Scientist: The starting design is a 65-residue minibinder against a peptidase C39-like domain-containing protein from Pseudomonadaceae.

Target, possibly one domain of the protein: MQALPVSNAAAALDYLGQTVVMELRWAAESTSTWGIYHVLGLVVPMAGVYESGHFLVMDAVNGGDFPDEIFWDTIRTLLPLNPHD

Starting design: PSEIIELEDDEYLVVYVKFLDEDGEEVEIEVFFAPKGISIDFILRVARRRFGDDIEISYEVARRN

The two are predicted to dock like this:
Amino acid sequence: MQALPVSNAAAALDYLGQTVVMELRWAAESTSTWGIYHVLGLVVPMAGVYESGHFLVMDAVNGGDFPDEIFWDTIRTLLPLNPHD
Amino acid sequence: PSEIIELEDDEYLVVYVKFLDEDGEEVEIEVFFAPKGISIDFILRVARRRFGDDIEISYEVARRN
Repeated sequence: MQALPVSNAAAALDYLGQTVVMELRWAAESTSTWGIYHVLGLVVPMAGVYESGHFLVMDAVNGGDFPDEIFWDTIRTLLPLNPHD
Repeated sequence: PSEIIELEDDEYLVVYVKFLDEDGEEVEIEVFFAPKGISIDFILRVARRRFGDDIEISYEVARRN
């Protein structure tokens, strides 16, 4: 078992505003789903409300007009696309 | 039209959302938003959809470390 790419708000903050590639795996599944997302925001964990934090994202390929939720504990790989620095 | 929040590259928006849980107790969560192109109206729409129309929202600008 490998460490999760994001496990706290400080780590998550580095991705805010970036376009990223994510490998997602839900607990009941044996295979991963890959996608490209624009990270619009993040929600800080709060015991009793959200035990795990999550990103608010727009799917770069199949995006709609409202952000999706991606919980940090579902993210297995997180890679920023080539940012302009 | 809604107000666009202009932020520096090292800044982000911290939004505090207050709502009542099912026991009637006040809960507050923190949501961070990217600096580019985010409007107050968009933030309100997201918060209301997720936590209901009966919420209080406030925000402040923070700087990345």

How does it sit?

Colleague: Every structure and outcome here comes from a computational prediction, with no experimental measurement behind it. The binder's second strand runs along a target strand, with E30, F32 and A34 making backbone hydrogen bonds to target V44, L42 and L40. On the binder's helix, F42, V46 and R49 cover the patch around target F66 and P67, while R50 forms a salt bridge with target E69. Binder Y12 and R64 rest against target L16. This design is our reference until a mutant beats it.

Scientist: What happens with I29R, V31Y and R49I?

Colleague: On the second strand, I29 touches target M46 and V49, and V31 touches target V43; helix residue R49 meets target F66. The mutant comes out far behind in the prediction, with no reliable placement. Charge and bulk may suit the hydrophobic strand contacts poorly, but the mutations cannot be separated.

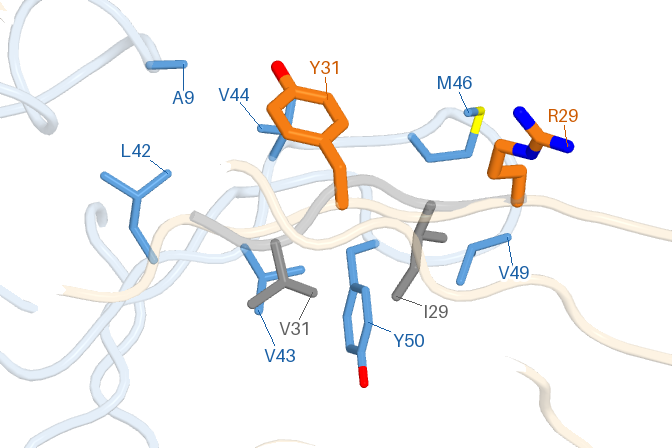
V31Y and I29R overlaid on the reference pose near target V43, M46 and V49, with old side chains gray, new ones orange and target residues blue. In every panel, a dashed line is a polar contact in that particular model; the discussion ignores those that don't recur across predictions.

Scientist: What about V27F with R50T?

Colleague: Strand residue V27 only grazes target V49, whereas R50 hydrogen-bonds to target Y50 and H54 besides pairing with E69. Predicted binding is greatly reduced, and the pose is uncertain. Short, uncharged threonine probably cannot maintain that polar network, though V27F may contribute.

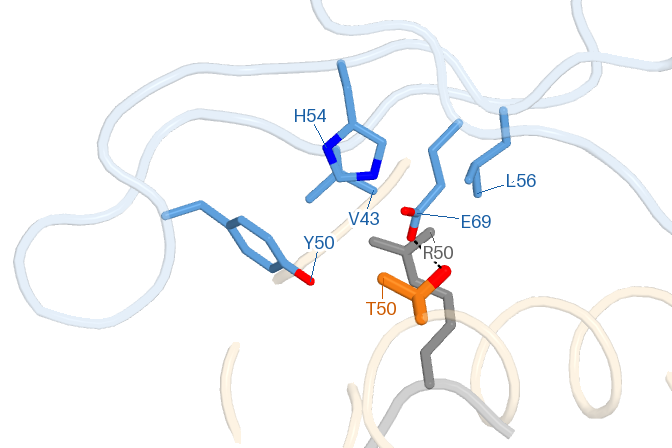
R50T beside target Y50, H54 and E69.

Scientist: And F33L with R50K?

Colleague: Strand residue F33 lies against target L56, and R50 holds that same network. Predicted binding is essentially unchanged, so the reference stays. K50 keeps the bonds to target H54 and E69, suggesting lysine can stand in for arginine. L33 takes over binder F32's backbone bond to target L42.

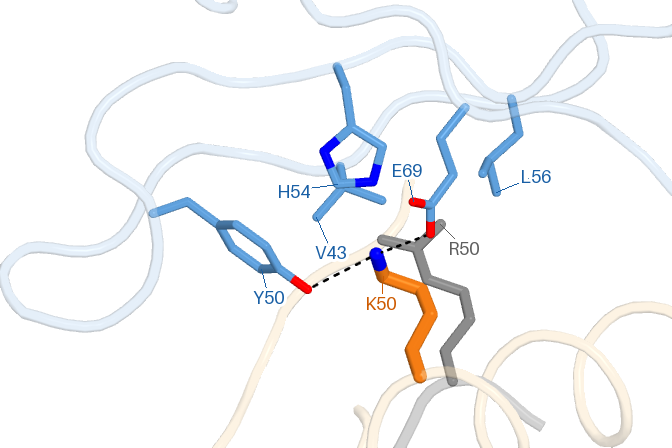
R50K near target H54 and E69.

Scientist: How do Y12L and A34I fare?

Colleague: Y12, on the first strand, contacts target L13 and L16, and A34 nestles against target L16 and L40. The pair is predicted to weaken binding. No dependable pose emerges, so lost aromatic packing and crowding at binder position 34 are only possibilities.

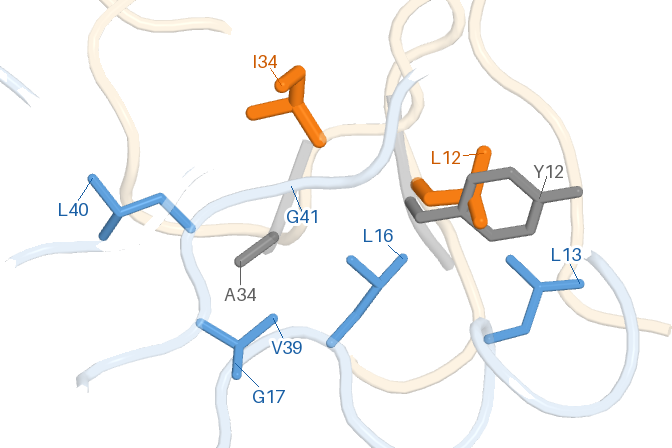
A34I and Y12L near target L13, L16 and L40.

Scientist: Suppose A34I comes with F19A instead?

Colleague: A34 again starts beside target L16 and L40, while first-strand F19 just brushes target V49. This comes out behind in the prediction, without a settled pose. Isoleucine is the shared suspect, but removing a phenylalanine could also disturb the binder's fold.

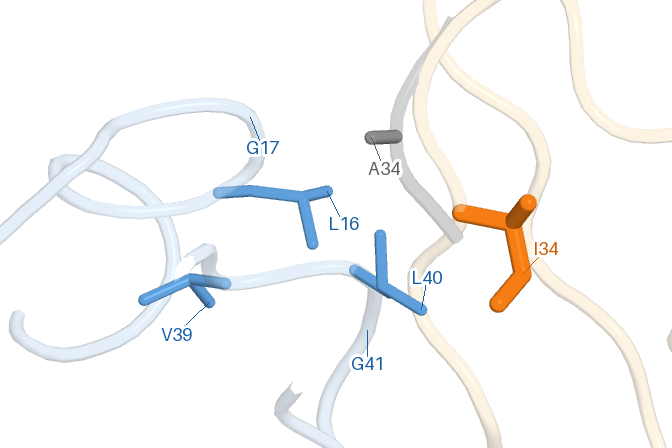
A34I overlaid on the reference pose near target L16 and L40.

Scientist: What do F32V and A34S do?

Colleague: Both sit in the pairing strand, F32 against target L42 and V44, and A34 against target L16 and L40. Predicted binding is reduced, and the new contacts are unclear. A smaller side chain and a more polar one may cover this greasy surface less well.

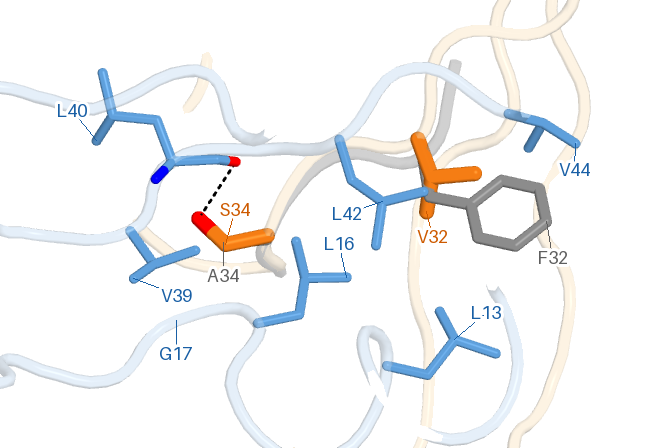
F32V and A34S along target L40, L42 and V44.

Scientist: And F32M with I57L?

Colleague: F32 lies on target L42 and V44, while I57, in the third strand, has no lasting target contact. The mutant falls behind in the prediction and cannot be placed reliably. Flexible methionine may support the strand less well, or I57L may act through the fold.

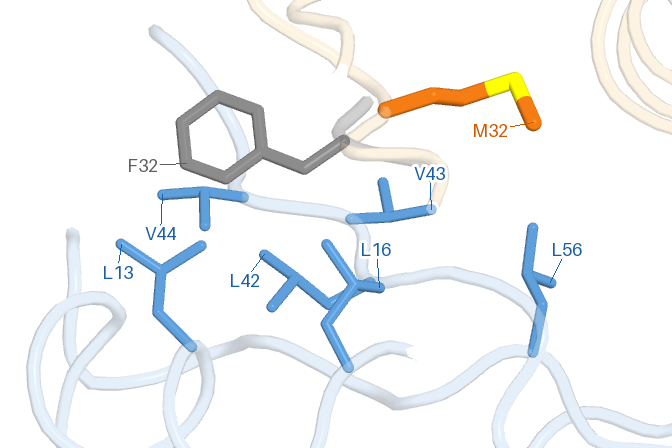
F32M near target L42, V43 and V44.

Scientist: What about F33W and R45V?

Colleague: F33 touches target L56, and helix residue R45 skims target D65 and F66. Together the mutations are predicted to weaken binding. The pose is unresolved; tryptophan might be too large, and valine is generally less comfortable in a helix.

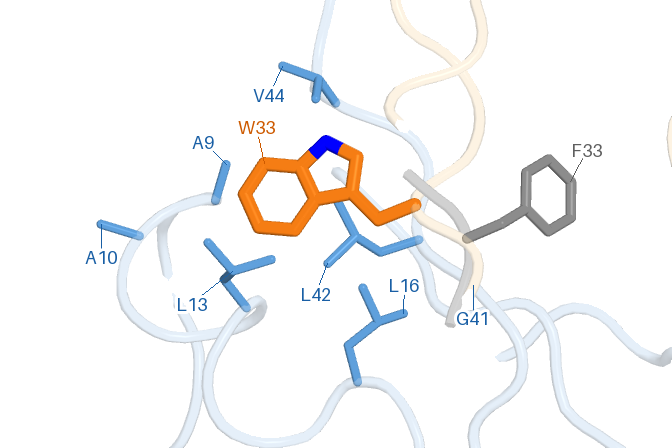
F33W overlaid on the reference pose near target L13, L42 and V44.

Scientist: How does E28L with P35K do?

Colleague: Strand residue E28 hardly reaches target M46, and loop residue P35 has no stable contact. This mutant comes out ahead in the prediction and becomes the reference. L28 makes no steady contact, but K35 packs against target L16, G17 and L40 and forms a backbone hydrogen bond with L40. The pairing shifts, so binder V31 and F33 now bond to target V44 and L42. Proline lacks a backbone NH, so replacing it plausibly lets the strand pair through position 35.

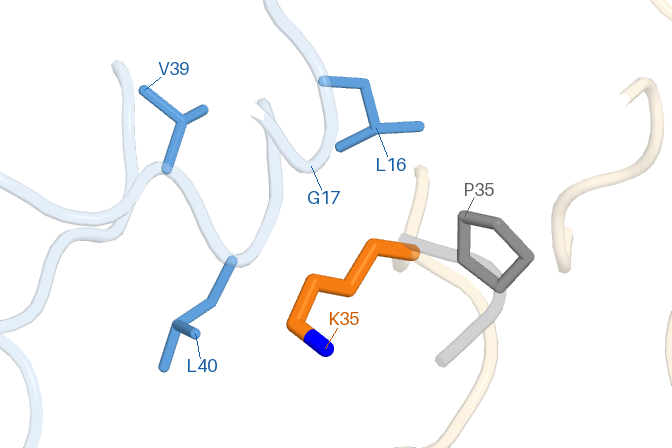
P35K beside target L16, G17 and L40.

Scientist: From there, what about E30A, R50K and F51Y?

Colleague: In this reference, strand residue E30 touches target V43. On the helix, R50 engages target H54, L56 and E69, and F51 grazes target Y50. Predicted binding is improved, and all three mutations carry forward. A30 only brushes target M46. K50 forms salt bridges with both target E51 and E69 while keeping the H54 hydrogen bond, and binder Y51 packs against target E51. Engaging that second glutamate may explain the gain, though no mutation is isolated.

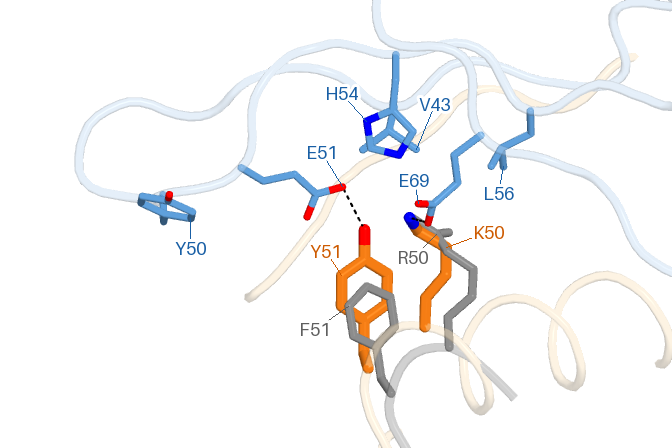
R50K and F51Y near target E51, H54 and E69.

Scientist: What follows from Y12L, K35L and I38T?

Colleague: Y12 covers target L13 and L16, K35 contacts target L16, G17 and L40, and loop residue I38 also meets target L40. Predicted binding is sharply reduced, with no trustworthy pose. All three border one hydrophobic patch, so its packing probably suffers.

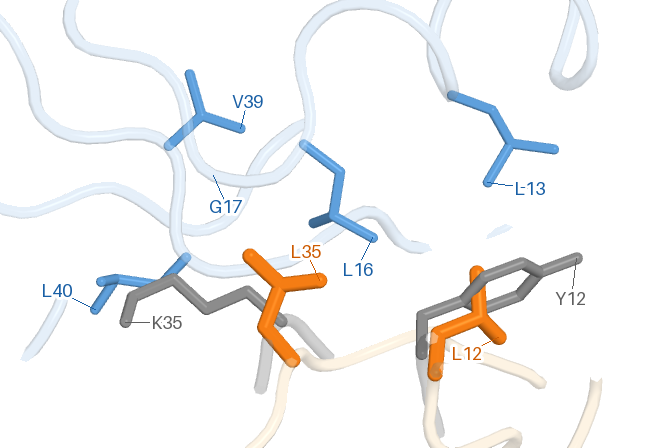
K35L and Y12L near target L13, L16 and L40.

Scientist: And V46I with Y51N?

Colleague: On the helix, V46 sits against target F66 and P67, and Y51 against target E51. The pair lands far behind in the prediction, and its placement is uncertain. Isoleucine might crowd a snug contact, while asparagine lacks tyrosine's broad packing surface.

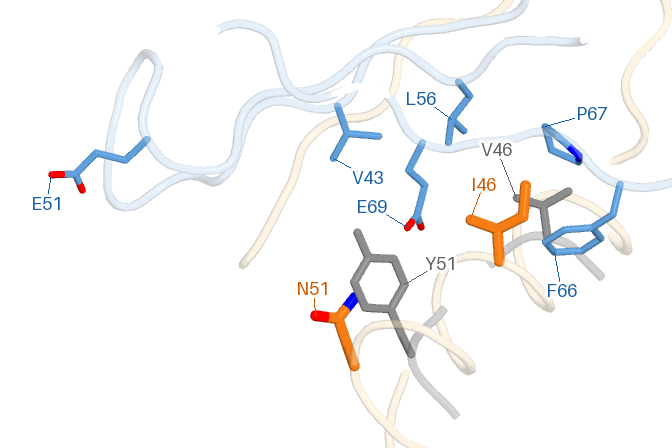
V46I and Y51N near target E51, F66 and P67.

Scientist: What about L28Y and F33V?

Colleague: In the current reference, L28 touches target M46, and F33 spans target L13, L42 and V44. These mutations are predicted to weaken binding greatly. Y28 scarcely reaches target M46, and V33 keeps its backbone bond but packs only against target L42. Binder R64 trades its hydrogen bond to target L16 for a salt bridge with target D14. Strand pairing apparently needs side-chain coverage as well.

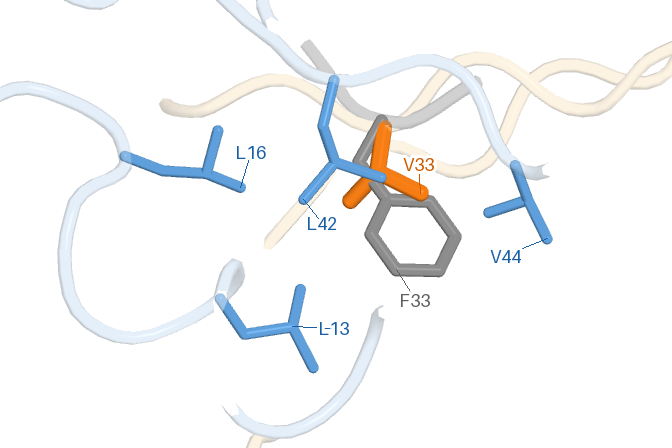
F33V beside target L13, L42 and V44.

Scientist: How do K50L and Y51Q fare?

Colleague: K50 bonds to target E51, H54 and E69, and binder Y51 leans on target E51. Predicted binding is much reduced, leaving no credible pose. Leucine cannot form those salt bridges, a likely cost, and losing the neighbouring ring may add to it.

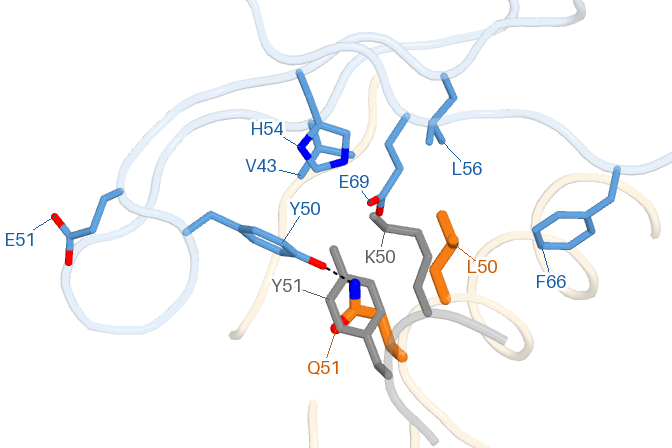
K50L and Y51Q near target E51, H54 and E69.

Scientist: And Y51R with R64I?

Colleague: Y51 contacts target E51, while R64, near the binder's C terminus, packs against target L16 and hydrogen-bonds to its backbone. The mutant comes out far behind in the prediction. Its contacts are unresolved, but isoleucine's side chain cannot donate that bond, and a positive charge near target E51 seems insufficient to compensate.

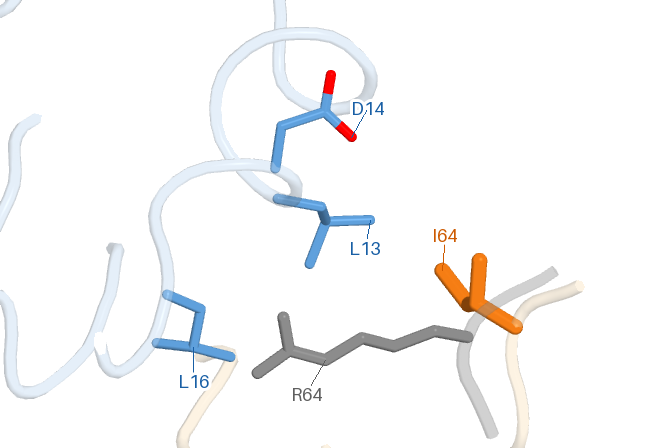
R64I near target L13, D14 and L16.

Scientist: What happens with K35L and V46F?

Colleague: K35 lies against target L16, G17 and L40, and V46 against target F66 and P67. The pair is predicted to weaken binding severely, and no clear pose emerges. Leucine could still make a backbone bond, so the cause may be its branched shape or crowding by phenylalanine.

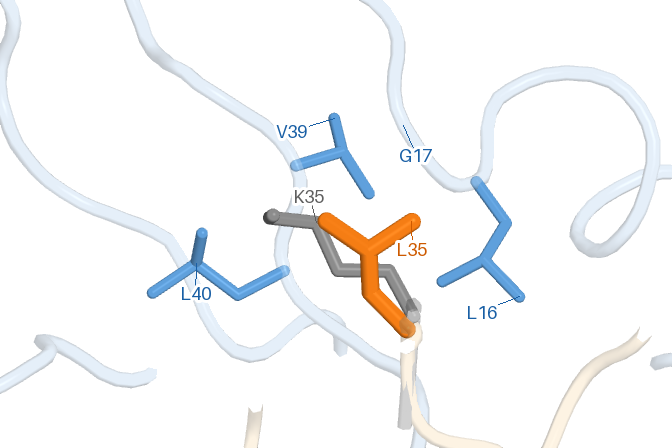
K35L beside target L16, G17 and L40.

Scientist: What about F32I and L44Y?

Colleague: F32 now rests on target V43, and helix residue L44 has no persistent target contact. Predicted binding is improved, making this the reference. I32 only lightly touches target L42, V43 and L56, Y44 makes no steady contact, and binder F33 loses its contact with target L13. The contacts do not explain the gain.

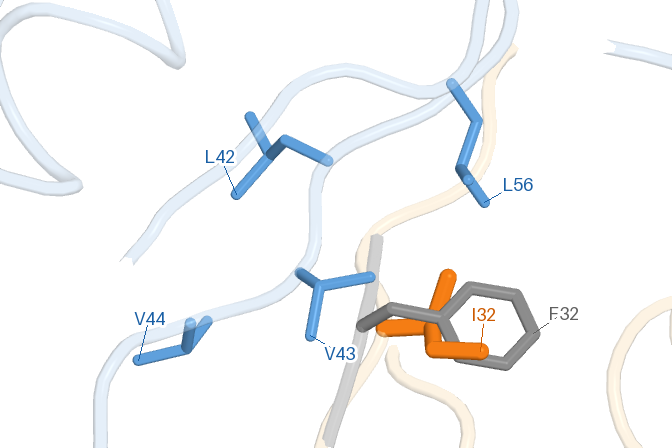
F32I near target L42, V43 and L56.

Scientist: Which design is best overall?

Colleague: The one carrying E28L, E30A, F32I, P35K, L44Y, R50K and F51Y. It comes out far ahead of the start in the prediction, with a confidently modelled interface.

Its sequence: PSEIIELEDDEYLVVYVKFLDEDGEEVLIAVIFAKKGISIDFIYRVARRKYGDDIEISYEVARRN

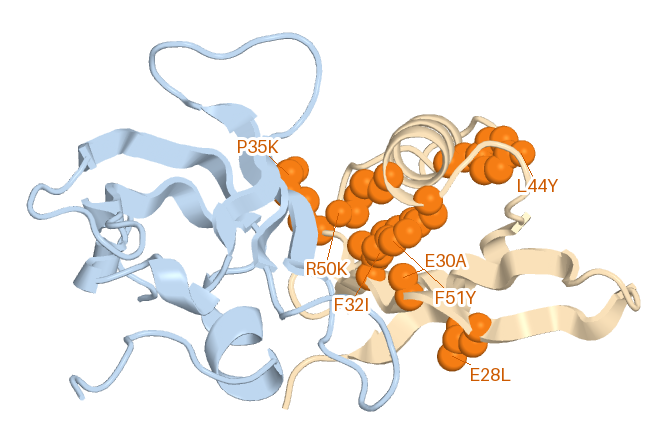
The whole final complex, with the target pale blue, the binder pale orange and side chains that differ from the start as orange spheres.

Scientist: So what does this target want from a binder?

Colleague: The predictions favor a strand whose positions 31, 33 and 35 pair with the backbone of target V44, L42 and L40, with valine at 31, phenylalanine at 33 and lysine rather than proline at 35. Around it, binder Y12, L28 and I38 cover hydrophobic target residues, and R64 bonds to the backbone of target L16.

On the helix, they favor compact V46, flanked by F42 and R49, over target F66 and P67. Binder position 50 suits a long, positive side chain that reaches target H54 and E69; in the best design, lysine also pairs with target E51, to which binder Y51 hydrogen-bonds.

They disfavor mutants that remove the charge at 50 or 64, strip the rings at 12 or 51, enlarge 34 or 46, or put valine or tryptophan at 33 or leucine at 35. Every mutation comes with others, so these individual preferences remain inferences.